# Fitting a nanobody to a bacterial response regulator domain

This site poses a problem of mixed chemistry. Along its helices and neighbouring strands, oily and aromatic side chains lie among charged and polar ones, so a binder must cover the first kind without leaving the second buried and unpaired. The target is a bacterial response regulatory domain-containing protein, and the binder is a nanobody.

Target sequence: MAKRVLLVDDSPSVVQAAYDQLEERGYLIDVAYNGAEALNRIEDAVPDLIIMDLEMPKMRGDEAAEKIRANPLWVMIPIIALTAHNPESVGARTSLFNALLIKPFGFDVLLKKVEELIGPAESV

Starting nanobody: QVQLVESGGGLVQAGGTLKLSCAASGSISSLWAVAWYRQAPGKQRELVASIVSDGRTYYADSVKGRFTISKDNAENTLYLRMNSLKPEDTAVYYCKAYKERRVLMVSYWGQGTQVTVSS

Predicted complex (target, then binder):
Amino acid sequence: MAKRVLLVDDSPSVVQAAYDQLEERGYLIDVAYNGAEALNRIEDAVPDLIIMDLEMPKMRGDEAAEKIRANPLWVMIPIIALTAHNPESVGARTSLFNALLIKPFGFDVLLKKVEELIGPAESV
Amino acid sequence: QVQLVESGGGLVQAGGTLKLSCAASGSISSLWAVAWYRQAPGKQRELVASIVSDGRTYYADSVKGRFTISKDNAENTLYLRMNSLKPEDTAVYYCKAYKERRVLMVSYWGQGTQVTVSS
């Protein structure tokens, strides 16, 4: 079965661009627009990877990541954080994430991290 | 399944205007987003413009101020009005729809319509 990616960002243009790149590589993509919606989507279908913006309304991505890491069923899900801010401003919370990318980021860099964390969309 | 059919392409002189249409087989008001892409010979397909479900629109820098994306929910049709056309706008234009399903997003492509801008 193809690997599943949950893409979480409140910017439709970021979601659309990342979706296009991941779909082209064969990943199955689910989307959410804030941390609270992301948690609901995880309950509906557990992803192989989460790509999550930190700066979102309602519930920030770092807050959602804390809840994910506190849940024993979800604690091992890899998370790539996206942020407009310097990694120093994320501080100790960087330990919640398996990778952190600063906007604007190259999609070649994002796709490389995705493949490093969960491999290609389909196993050969 | 959403079927998409583009029309309205053709040959036009530089500086001219053209309006593309994309008819959808289902309701476009329920789609997460609809978009126009283009692919010039020997180049990668690129996003031209999009409308997301909350009404926000986005344009590539190369077309900003010249192109206008719009939709008609009653007619289930997406439009691209292209003004001040340049030879660089010559491409096959595709519409794309994005639909949220229960546990994933899916997308659908049209077959494309050729736009040729002569100097």
């Amino acid at each position: 079965m193809a690997k599943r990616v949950l893409l979480v960002d409140d910017s439709p243009s970021v979601v659309q661009a990342a979706y296009d790149q991941l779909e082209e590589r064969g990943y199955l993509i689910d989307v959410a627009y804030n941390g609270a919606e992301a948690l609901n989507r995880i309950e509906d279908a557990v992803p192989d990877l989460i790509i999550m913006d930190l700066e979102m309304p309602k519930m920030r991505g770092d807050e959602a990541a804390e809840k994910i890491r506190a849940n024993p069923l979800w604690v091992m899900i890899p998370i790539i954080a996206l942020t407009a801010h310097n990694p120093e401003s994320v501080g100790a919370r960087t330990s919640l994430f398996n990778a952190l990318l600063i906007k604007p980021f190259g999609f070649d860099v994002l796709l490389k991290k995705v493949e490093e964390l969960i491999g290609p969309a389909e196993s050969v | 399944q959403v079927q998409l059919v583009e029309s309205g392409g053709g040959l036009v002189q530089a500086g001219g205007t053209l309006k593309l249409s994309c008819a959808a087989s289902g309701s476009i008001s329920s789609l997460w987003a609809v978009a126009w892409y283009r692919q010039a010979p020997g180049k990668q397909r690129e996003l031209v413009a999009s409308i997301v479900s909350d009404g926000r629109t986005y344009y590539a820098d190369s077309v900003k101020g010249r192109f206008t994306i719009s939709k008609d929910n009653a007619e289930n049709t997406l439009y691209l009005r292209m003004n001040s056309l340049k030879p660089e706008d010559t491409a096959v234009y595709y519409c794309k729809a994005y639909k949220e399903r229960r546990v994933l997003m899916v997308s659908y492509w049209g077959q494309g319509t050729q736009v040729t801008v002569s100097s």

Every structure here is predicted, and each verdict on binding comes from scoring those models, not from measurement. Numbering is sequential along each chain rather than by an antibody scheme. All swaps are in the binder, and each mutant is built on and compared with the running best, initially the starting design.

## Mutant 1

Q: What does E100->Q do in CDR3?

A: Predicted affinity is higher, and this becomes the running best. The glutamate packs on target V31 and hydrogen-bonds to target Y33, while glutamine only grazes these and nearby D30 and R41. Contacts do not explain the gain, though removing a negative charge near target D30 may help.

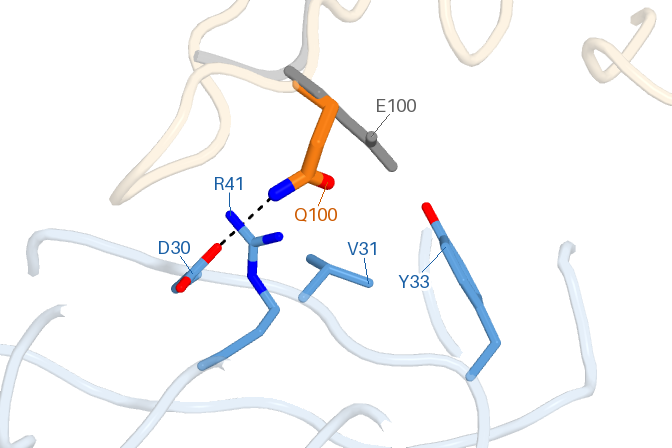
E100->Q beside target D30, V31, Y33 and R41, with the old side chain gray, the new one orange and target residues blue. The close-ups each come from a single predicted structure, whose polar contacts are dashed; the text goes by what most predictions agree on, which may be fewer bonds.

## Mutant 2

Q: How does M105->L fare in the same loop?

A: It is inferior by the score and is dropped. Leucine keeps methionine's packing on target Y19 and V31 and its backbone hydrogen bonds to Y19 and I29. Elsewhere contacts shift both ways, with salt bridges to target E23 and D44 among the losses. Leucine's branching may nudge the loop.

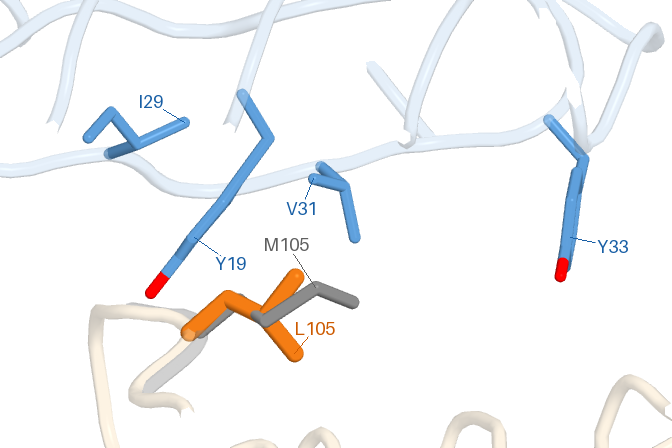
M105->L with target Y19, I29, V31 and Y33.

## Mutant 3

Q: What happens when V103->I accompanies M105->L in CDR3?

A: Predicted affinity is far lower, so neither is kept. Binder V103 only brushes the target around R4 and A45, while M105 packs on target Y19 and V31. The mutant has no reliable pose to inspect. Leucine alone already costs something, but this larger drop is unexplained.

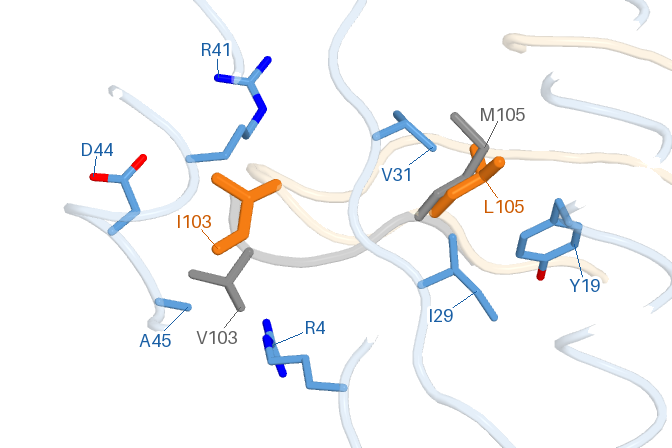
V103->I and M105->L with target R4, Y19, I29, V31, R41, D44 and A45.

## Mutant 4

Q: What comes of Y58->E in CDR2?

A: The mutant is superior by the score and takes over as the running best. Tyrosine hardly reaches target S13, whereas glutamate packs against it. A flexible polar side chain may suit this small polar neighbour better than a ring does.

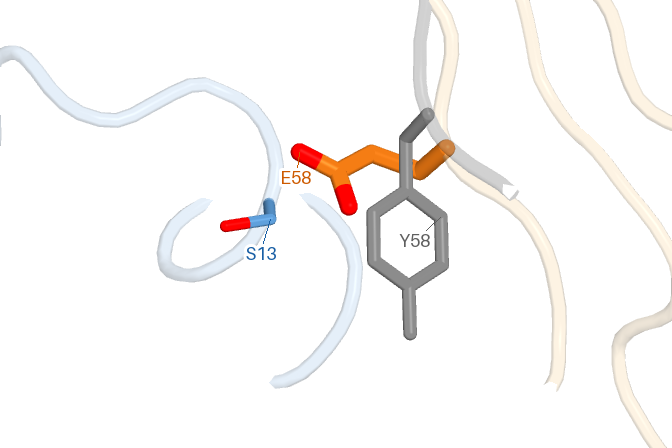
Y58->E beside target S13.

## Mutant 5

Q: How about A33->M in CDR1 together with V103->I in CDR3?

A: Predicted affinity is much higher, and both swaps join the running best. Alanine has no steady contact, but methionine packs on target P12 and Q16, plausibly filling space against the helix. Isoleucine, like valine, only skims the target. Binder Y37 gains a hydrogen bond to target Q16, and binder L104 a backbone bond to target D30. Neither swap is tested alone, so the credit is shared.

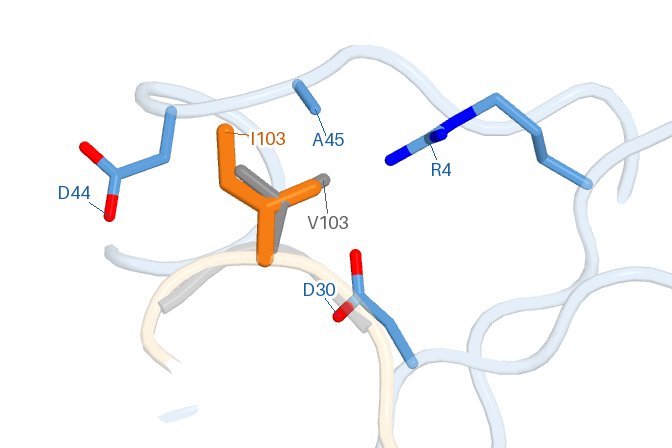
V103->I with target R4, D30, D44 and A45.

## Mutant 6

Q: What is the effect of A35->S in CDR1?

A: The score is essentially unchanged, and alanine stays. Serine turns a glancing contact with target Q16 into a hydrogen bond, but binder W32 stops packing on that glutamine. The two effects may cancel.

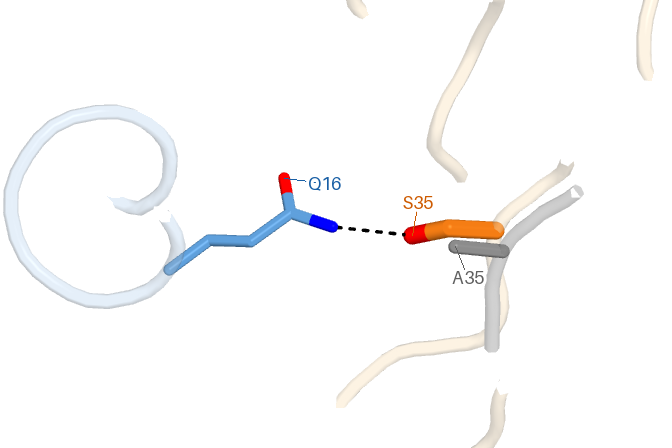
A35->S beside target Q16.

## Mutant 7

Q: Where does R56->K in CDR2 lead?

A: Predicted affinity holds about level, so the running best stands. Arginine packs on target P12, while lysine keeps the charge but finds no lasting contact. That packing seems to contribute little.

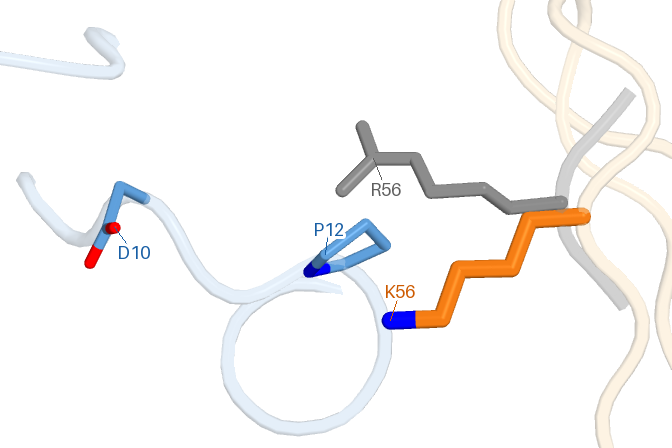
R56->K with target D10 and P12.

## Mutant 8

Q: How does Y98->F in CDR3 compare?

A: It is about even by the score and is not adopted. Tyrosine hydrogen-bonds to target Q16 and D20 and packs on both and on Y19. Phenylalanine keeps only the Y19 packing, while binder Y37 and Q100 pick up contacts. The hydroxyl appears dispensable as long as the ring remains.

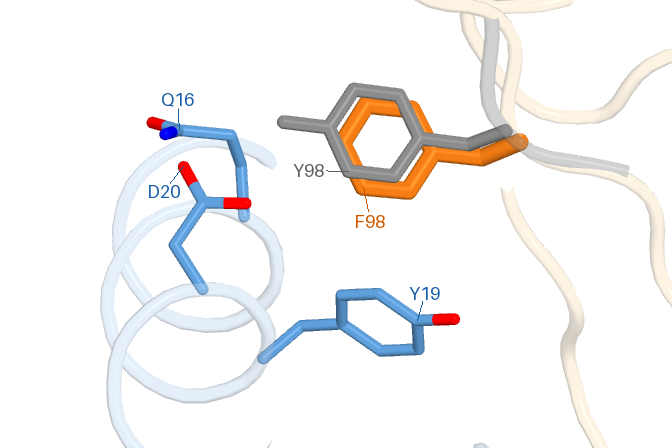
Y98->F with target Q16, Y19 and D20.

## Mutant 9

Q: What follows from S107->L in CDR3?

A: The mutant is far inferior by the score and is discarded. Serine packs on target Y19, bonds to it through the backbone, and hydrogen-bonds to target E23. Leucine yields no trustworthy pose. It is bulkier and lacks a hydroxyl, so it may crowd the helix and leave that acid short of a partner.

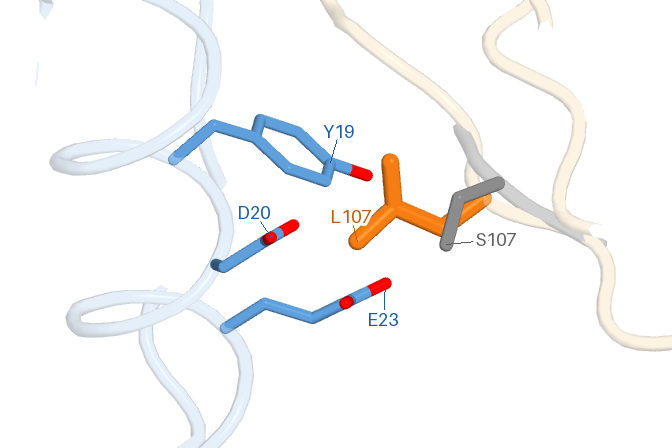
S107->L laid onto the earlier design's pose, with target Y19, D20 and E23.

## Mutant 10

Q: What about S50->R in CDR2 with Y98->S in CDR3?

A: Predicted affinity falls sharply, and the pair is rejected. Binder S50 lies just within reach of target Q16, and Y98 spans target Q16, Y19 and D20. With both changed, the model cannot place the binder confidently. Crowding by arginine, loss of the ring, or both could be responsible.

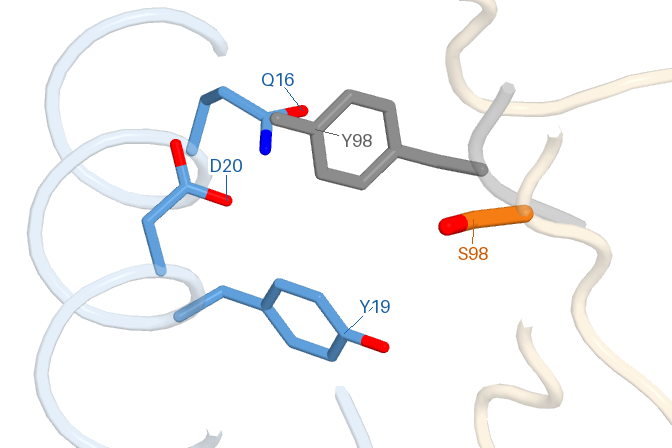
Y98->S with target Q16, Y19 and D20.

## Mutant 11

Q: How does CDR3 take M105->L combined with V106->T?

A: By the score this is inferior, and the running best remains. Leucine reproduces methionine's contacts, and threonine, like valine, scarcely meets target Y19. A few hydrogen bonds appear elsewhere, but the salt bridge from binder K96 to target E23 disappears, as with leucine alone. Threonine offers no evident rescue.

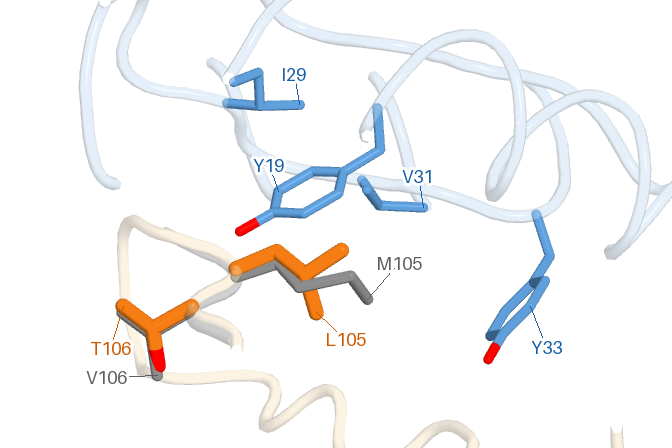
M105->L and V106->T with target Y19, I29, V31 and Y33.

## Mutant 12

Q: What results from R101->Y and R102->G in CDR3?

A: Predicted affinity barely moves, and neither swap is retained. Both arginines hydrogen-bond to target R41 through their backbones. Tyrosine makes no stable contact, and glycine only a faint one. Binder L104 loses contacts, but I103 gains packing on target D30 and R41 and a backbone bond to V31, suggesting that the loop can rearrange to compensate.

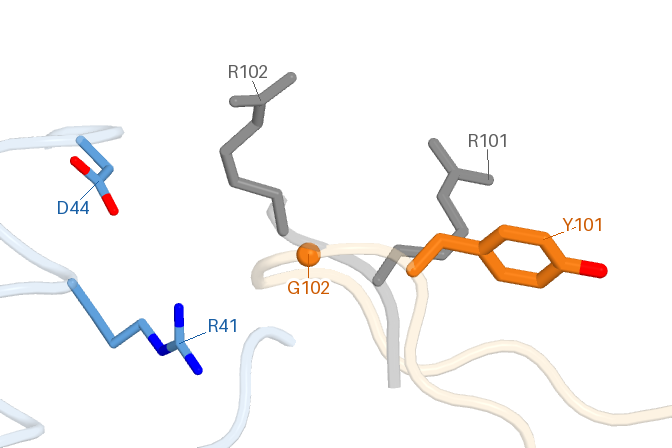
R101->Y and R102->G with target R41 and D44.

## Mutant 13

Q: What does S107->Y do in CDR3?

A: Predicted affinity is far lower, so serine stays. Its contacts with target Y19 and E23 give way to a model with no dependable pose. Tyrosine has a hydroxyl yet fares as poorly as leucine, which points to size as the likely problem.

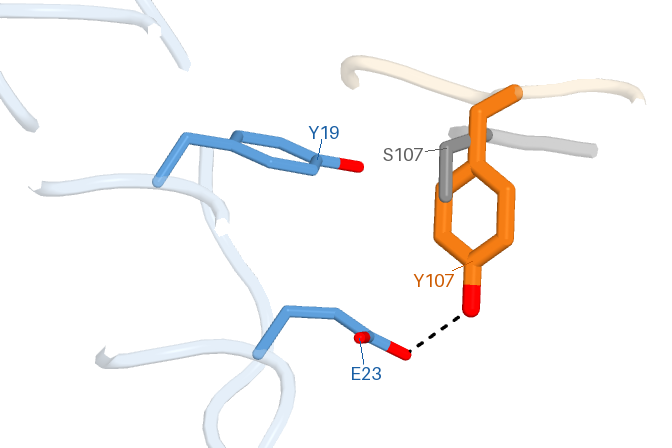
S107->Y with target Y19 and E23.

## Mutant 14

Q: How does Y98->R fare in CDR3?

A: It is greatly inferior by the score and is set aside. Arginine could in principle pair with target D20, but no convincing pose replaces tyrosine's contacts with target Q16, Y19 and D20. Since phenylalanine is tolerated, the position probably needs an uncharged aromatic ring against Y19.

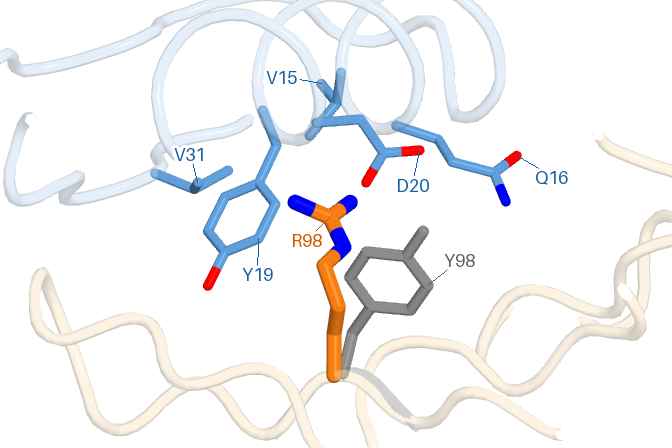
Y98->R laid onto the earlier design's pose, with target V15, Q16, Y19, D20 and V31.

## Mutant 15

Q: What comes of I103->K in CDR3?

A: The score shows no real change, and isoleucine remains. Lysine replaces fleeting contacts with packing on target A45 and a backbone hydrogen bond to target R4, while binder L104 loses its packing on target L28 and I29. Position 103 seems peripheral enough to accept a charge.

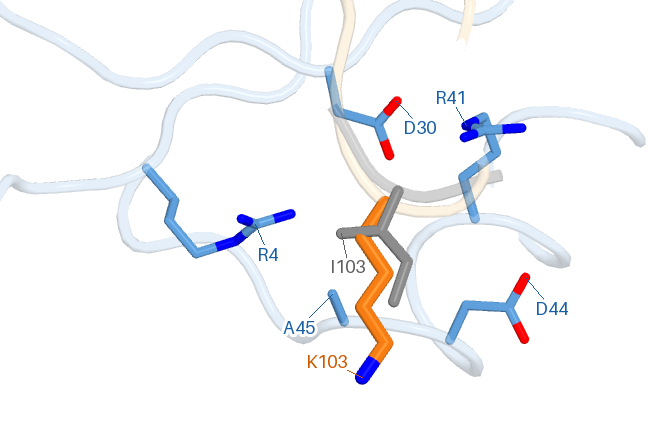
I103->K with target R4, D30, R41, D44 and A45.

## Mutant 16

Q: What is the result of A35->Y in CDR1?

A: Predicted affinity drops steeply, and the swap is abandoned. Tyrosine packs on and hydrogen-bonds to target Q16, which alanine hardly reaches. However, binder W32 and L47 lose their packing on that glutamine, and Y98 its hydrogen bond to it. Serine fits here, so the large ring probably displaces its neighbours.

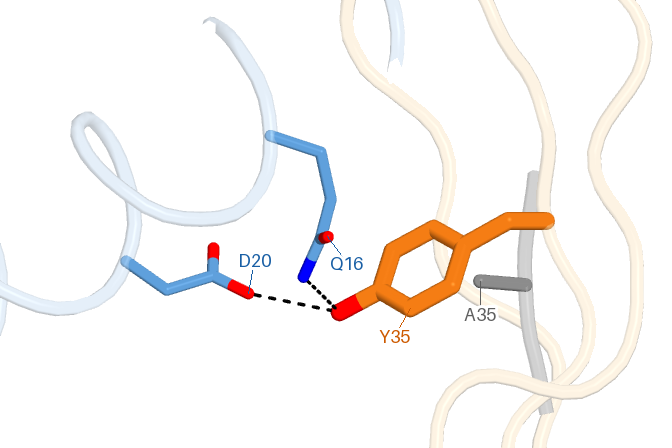
A35->Y with target Q16 and D20.

## Mutant 17

Q: And M105->F in CDR3?

A: Predicted affinity is about the same, and methionine is kept. Phenylalanine preserves the packing on target Y19 and V31 and the backbone pairing with I29. It adds packing on target D30 but loses the backbone bond to Y19. A flat ring seems to suit this patch better than branched leucine, though the contacts do not show why.

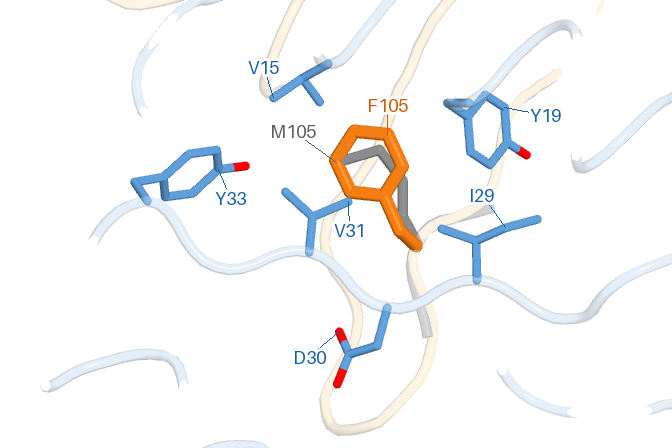
M105->F with target V15, Y19, I29, D30, V31 and Y33.

## What this target wants

The best design overall is mutant 5, carrying E100->Q, Y58->E, A33->M and V103->I. It is far superior to the start by the score, with a confidently predicted interface.

Final nanobody: QVQLVESGGGLVQAGGTLKLSCAASGSISSLWMVAWYRQAPGKQRELVASIVSDGRTEYADSVKGRFTISKDNAENTLYLRMNSLKPEDTAVYYCKAYKQRRILMVSYWGQGTQVTVSS

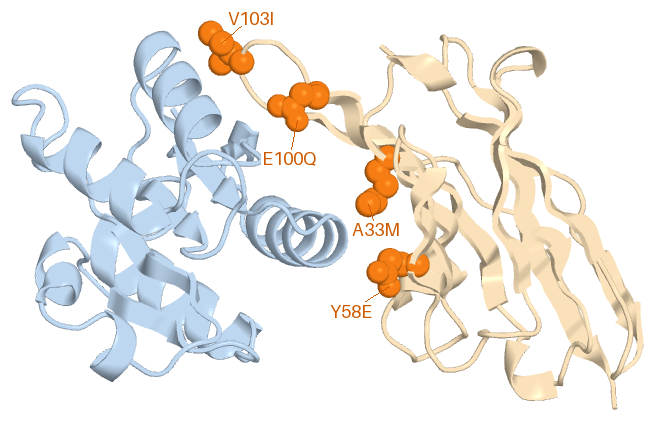
The whole final complex, with the target pale blue, the binder pale orange and side chains that differ from the start as orange spheres.

The predictions favor covering the target helix around P12 and Q16 with binder W32 and M33, although methionine's benefit is seen only alongside I103. Binder Y37 and K96 supply polar partners for target Q16, D20 and E23. Around target Y19, the models favor an aromatic ring at binder 98, serine at 107, and methionine or phenylalanine at 105, whose backbone pairs with the target strand at I29.

They also prefer glutamine to glutamate at binder 100, and glutamate to tyrosine at 58, while positions 56 and 101 to 103 tolerate some change. For higher predicted affinity, avoid bulk at 35 and 107, arginine at 98 and leucine at 105, and judge any new contact by what it costs its neighbours.